Reshaping a nanobody against a bacterial protein, design by design

Our target is a bacterial protein containing a dinitrogenase iron-molybdenum cofactor biosynthesis domain: MALTHWGFIYTAAGSAAGGEVNVVDTGRCRTVLVGVGRPEEGVEAARRLVEEGVQLIELCGGFGPVWAGRVIEAIGGAVPVGTVGYGPEAVDQVHAIFS

Our starting binder is this nanobody: QVQLVESGGGLVQAGGSLTLSCVASGRTFLLTRYGWFRQAPGKEREFVAAINYRTGKTNYADSVKGRFTISRDDAKNTVYLQMNSLKPEETAVYYCAARGFSIKKPSEDDFDYWGQGTQVTVSS

Backbone model:
């Protein structure tokens, strides 16, 4: 089994209502990139991605474990959901960006 | 940046069969759902069939279930409508339609790209 269709949901300030959608298709793998304004908007995006037949969903670091859990619940565990985390060596840098 | 071209229309006797094709070109990787619609003279355009291009899931108008089949050929960016047991009242212009991924829930009016249409005439 190979990865041929997946979604990535990220937060981006200024995203339009209905999200920012970009698709990259190499001929072997279709990647759907969905930008939302806040993590809670990612739940609906995840539902639509599952309906479109993605094999997995990954969430950017702006989601955190709470929103990842809410996404998993909303899709009934239909596909794997991963998220991004930073190791302890990045704590100061991450704090500086987001404070 | 997406174009849809229908073909395969023509004249057919009642009870006969016809296959319509819809070829997509341009940025077709954006597309996730295709549909067929038809419009008879003096009537509103009506839904016939749709397919989720990625999963193959289909749905049909009640009036054509069991007689029409929508299908896809991924390699050719082509969607087909096989029409069997055709009736004279199915005379219409048939349109191919498509859309890409959207966060909004799908609906029958939720198509962004439309072809020019192909005429199907079913004689008695």

Residues are numbered sequentially along each chain, not by an antibody scheme. Every structure and every change in binding here is a computational prediction, unconfirmed by measurement.

The site lies where a target helix meets several strands. The strands supply H5, D25, R30 and a run of valines, V21, V23, V32 and V34. The helix supplies A45 and L49 among the charged E44, R48, E51 and E52. The starting nanobody reaches this surface with all three CDR loops. We compare each design with the current lead, initially the starting sequence.

We begin in CDR2 with N52I, replacing an asparagine that hydrogen-bonds to the backbone of target E51. This substitution is predicted to improve binding, and the design becomes the current lead. The isoleucine packs against target E52, and binder R33 gains a salt bridge to E51. Either could repay the lost hydrogen bond.

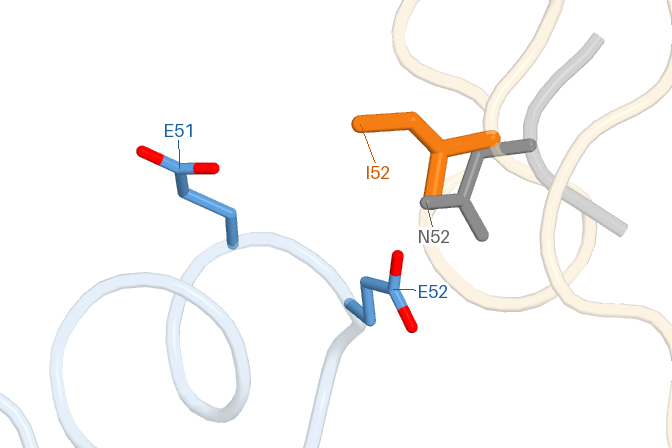
N52I beside target E51 and E52, with the old side chain in gray, the new one in orange and the target's residues in blue. Only one of the repeated predictions is pictured each time, with dashes for its possible hydrogen bonds; the description keeps to bonds found in a majority of the models.

Nearby, we try R54E. The binder's arginine rests against target H5 and R30, putting two positive charges close together. The predicted verdict is weaker binding. Glutamate keeps the H5 contact and forms a salt bridge with R30, so the contacts alone don't explain the loss. Perhaps the nearby target E52 makes an acid unwelcome.

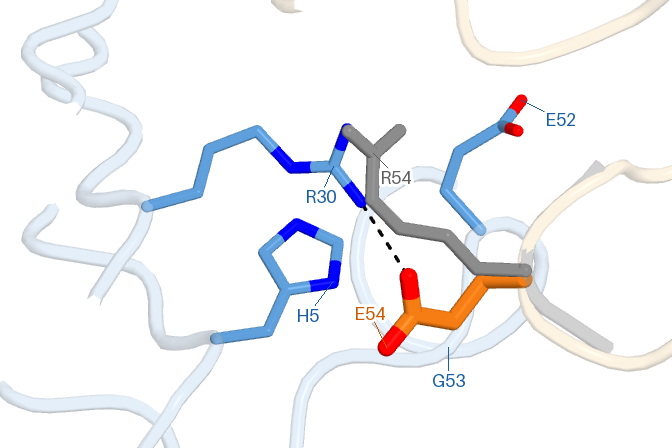
R54E with target H5, R30, E52 and G53.

Now to CDR3 and F101V. The phenylalanine lies between strands and helix, touching target V21, V32, V34, R48, L49 and E52. In this variant, the binder's predicted hold is far weaker. No reliable bound arrangement emerges, plausibly because valine is too small to fill this largely hydrophobic pocket.

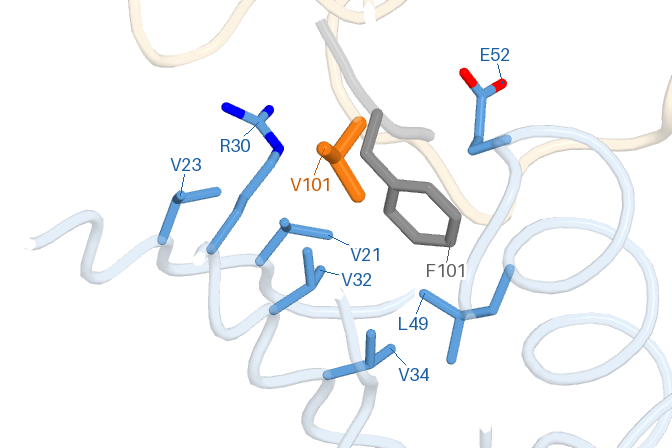
F101V among target V21, V32, V34, L49 and E52.

F101L puts leucine in place of the same ring. With it, the binder is expected to fall far behind the current lead. Again the model cannot place the binder with confidence, which suggests that hydrophobicity alone is not enough.

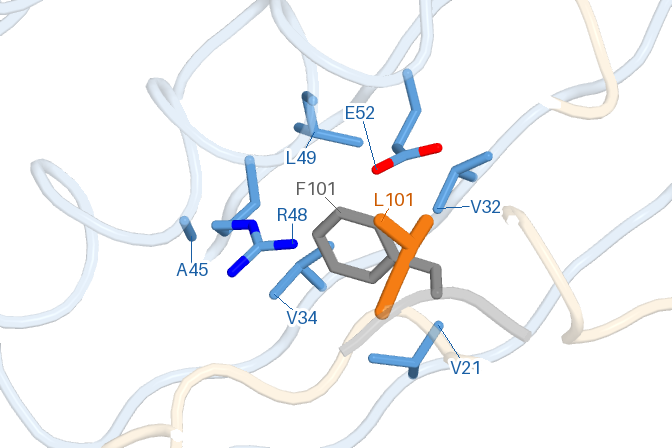
F101L among target V21, V32, V34, R48 and L49.

In CDR1, T32S changes a threonine that both hydrogen-bonds to and packs against target E52. It is predicted to strengthen binding, and joins N52I in the current lead. Serine keeps the hydrogen bond and gives up the packing. The hydroxyl seems to be the useful part, and the methyl group may crowd it.

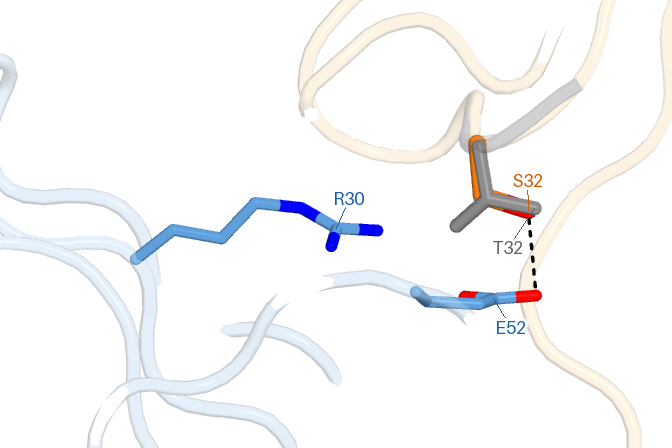
T32S with target R30 and E52.

E108R reverses a CDR3 charge that has no lasting contact with the target. Predicted binding holds steady, and we keep the glutamate. The arginine finds no partner either, presumably because it is too far away.

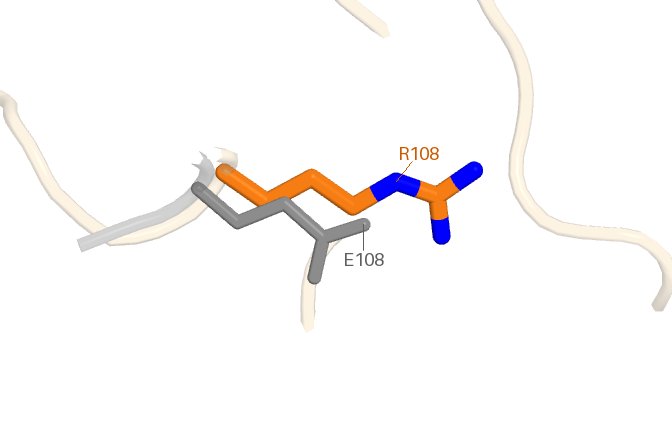
E108R, with no target residue near enough to draw.

R33Y/R54Y/I103W changes all three loops. In the current lead, binder R33 forms salt bridges with target E51 and E52, R54 rests on H5 and R30, and I103 packs against G18, V34, E44 and A45. The variant's modelled grip is much weaker. Y33 hydrogen-bonds to E52, Y54 and binder S32 to R30, and W103 to the G18 backbone, while its ring reaches G19, V36 and E41. Lost charge or excess bulk could outweigh these additions, but we cannot single out a substitution.

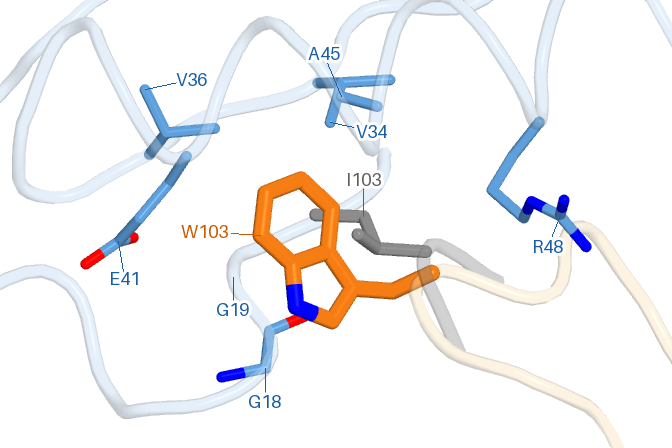
I103W, from the combined design, with target G18, G19, V34, V36, E41 and A45.

Next comes F29V/F101Y/K104A. Binder F29 lies against target V23 and D25, F101 occupies its pocket, and K104 grazes R48. With these substitutions, the binder is expected to underperform the current lead. V29 loses D25, and A104 touches G18. Y101 hydrogen-bonds to target H5 and R30 but leaves V34 and R48, and the whole binder shifts. The new hydroxyl may pull the ring out of position, though its effect is not isolated.

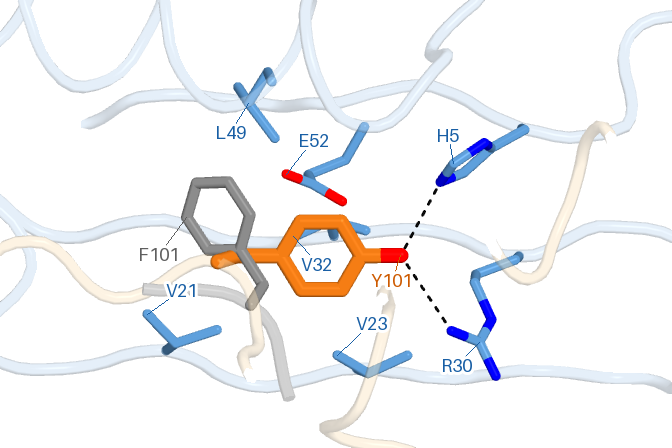
F101Y, from the combined design, with target H5, V21, V23, R30, V32, L49 and E52.

S32K replaces the serine that hydrogen-bonds to target E52. This is predicted to impair binding severely. Although lysine could in principle pair with glutamate, no convincing complex forms in the model. A long side chain may not fit here, and target R30 may repel it.

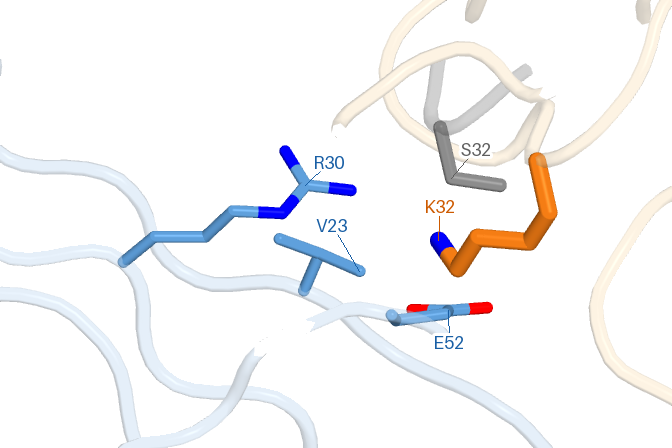
S32K with target V23, R30 and E52.

Back in CDR2, T55N replaces a threonine packed against target E52. The computed verdict is that binding worsens. Asparagine trades that packing for a hydrogen bond to the E51 backbone, which may not repay the cost of taking its amide out of water.

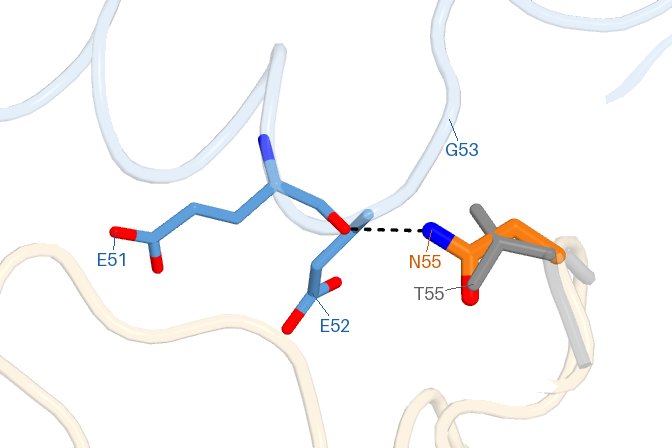
T55N with target E51, E52 and G53.

F111Y adds a hydroxyl to a CDR3 ring that makes no regular target contact. The binder's predicted hold is essentially unchanged, so F111 stays. The tyrosine also remains clear of the target.

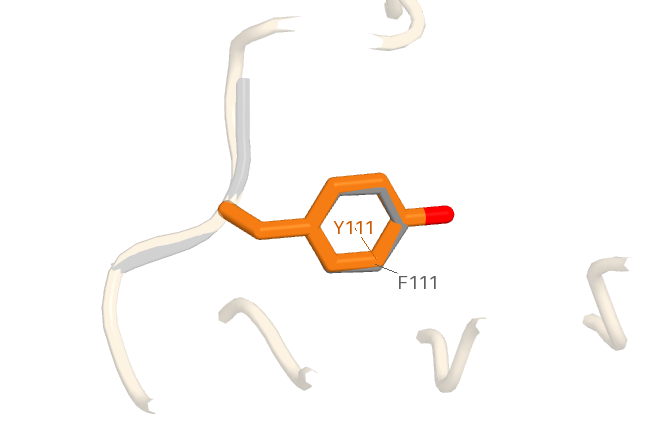
F111Y, with no target residue within drawing range.

F101W enlarges the ring wedged between the target's valines and helix. With tryptophan there, the binder is predicted to trail the current lead by a wide margin. The ring touches the same residues as before, but binder L30 loses target V23. The extra bulk may keep the binder from seating fully.

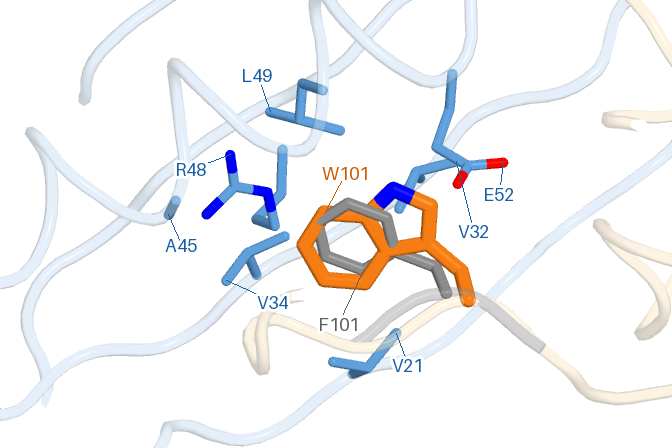
F101W among target V21, V32, V34, R48, L49 and E52.

Next door, S102D changes a serine that only brushes target R48. It is expected to do great harm to binding. The model finds no dependable way to dock the binder, leaving no contacts to inspect. Despite R48, the helix is rich in glutamate and may repel aspartate, or the loop carrying F101 may change shape.

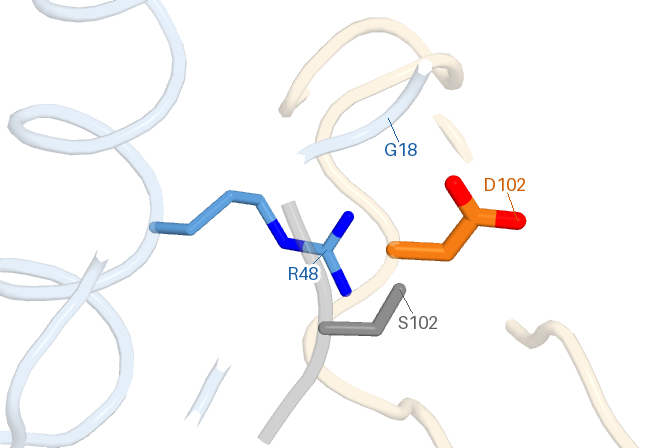
S102D with target G18 and R48.

F101I offers the phenylalanine's pocket an isoleucine. The prediction is much poorer binding. As with valine and leucine, the binder has no well-defined placement, suggesting that a branched chain cannot stand in for the flat ring.

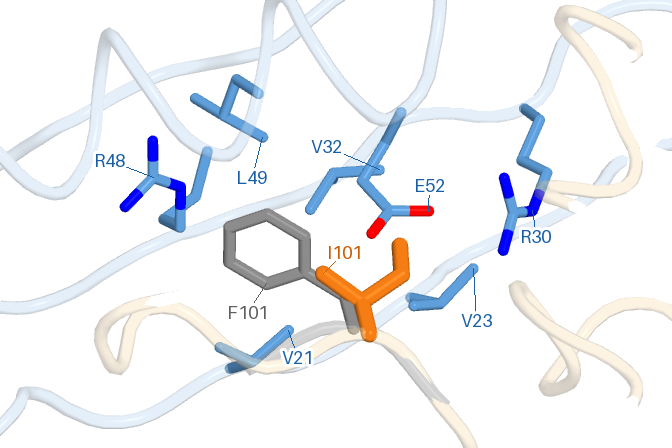
F101I among target V21, V23, V32, R48, L49 and E52.

Now consider L31V/Y53W/T55A. Binder L31 skims target R30, Y53 has no consistent contact, and T55 packs against E52. In this variant the predicted hold is stronger, and all three substitutions enter the current lead. V31 makes a backbone hydrogen bond to R30, W53 still has no stable partner, and A55 lightly touches target E51, E52 and G53. Binder R33 loses its salt bridges, so these appear dispensable here. Smaller side chains may let the loops settle better, but the credit belongs to the set.

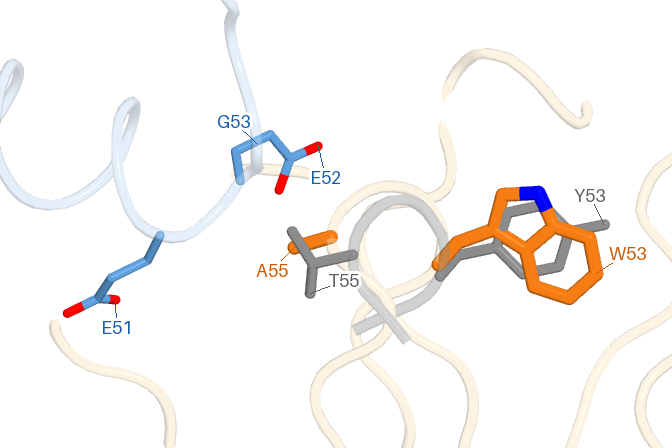
T55A and Y53W, from the combined design, with target E51, E52 and G53.

On this background we revisit E108R, where the glutamate still has no target partner. The binder is expected to track the current lead closely. The arginine again stays out of contact, and we leave it out.

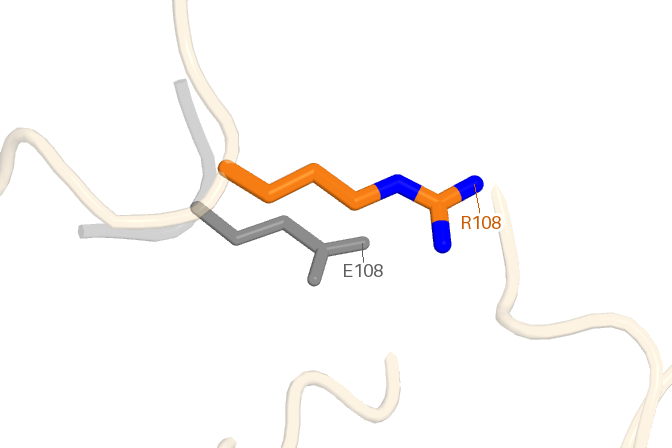
E108R again, with no target residue close enough to show.

K105P replaces a CDR3 lysine that just reaches target E44 and R48. It makes little difference to predicted binding, and is not carried forward. Proline keeps the same glancing contacts, suggesting that the lysine's charge contributes little.

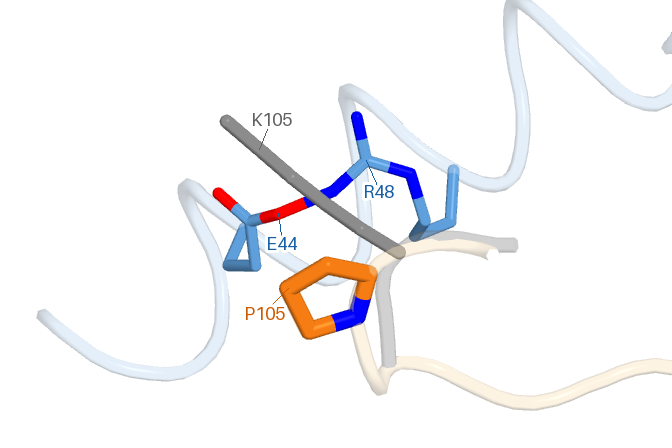
K105P with target E44 and R48.

The best design overall carries L31V/T32S/N52I/Y53W/T55A: QVQLVESGGGLVQAGGSLTLSCVASGRTFLVSRYGWFRQAPGKEREFVAAIIWRAGKTNYADSVKGRFTISRDDAKNTVYLQMNSLKPEETAVYYCAARGFSIKKPSEDDFDYWGQGTQVTVSS

Its predicted binding is far better than that of the start, although the modelled interface is only moderately confident.

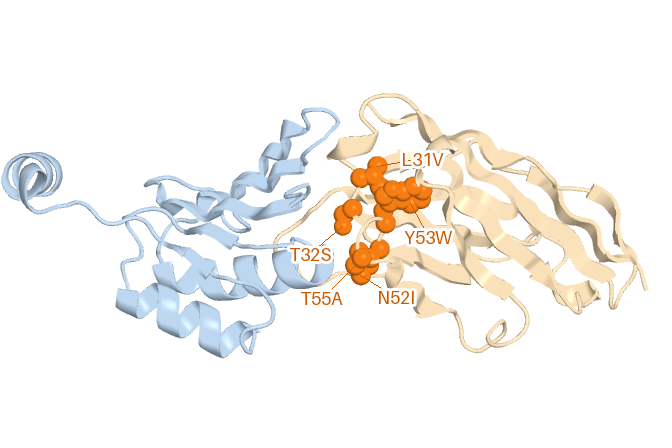
The final complex, with the target in pale blue, the binder in pale orange and the side chains that differ from the start as orange spheres.

So what does this target want? Above all, the predictions favor phenylalanine at binder position 101, between the target's valines and helix, where aliphatic chains and tryptophan both fare far worse. Beside it, I103 covers target V34 and A45. In CDR1, F29 and L30 give hydrophobic cover to target V23, while the backbone at 29 and 31 hydrogen-bonds to target R30. The side chains at 29 and 103 are varied only in combination, and 30 not at all, so their requirements are less certain.

Around target E52, the predictions favor a small hydroxyl at binder position 32 and arginine at 54, which forms a salt bridge with E52 in the final model. They prefer isoleucine to asparagine at 52, though it has no steady target contact in that model, and they favor V31, W53 and A55 as a group. They argue against lysine at 32, glutamate at 54, asparagine at 55 and aspartate at 102, while the substitutions tried at 105, 108 and 111 hardly matter. On this surface, a good fit appears to count for more than an extra hydrogen bond or salt bridge.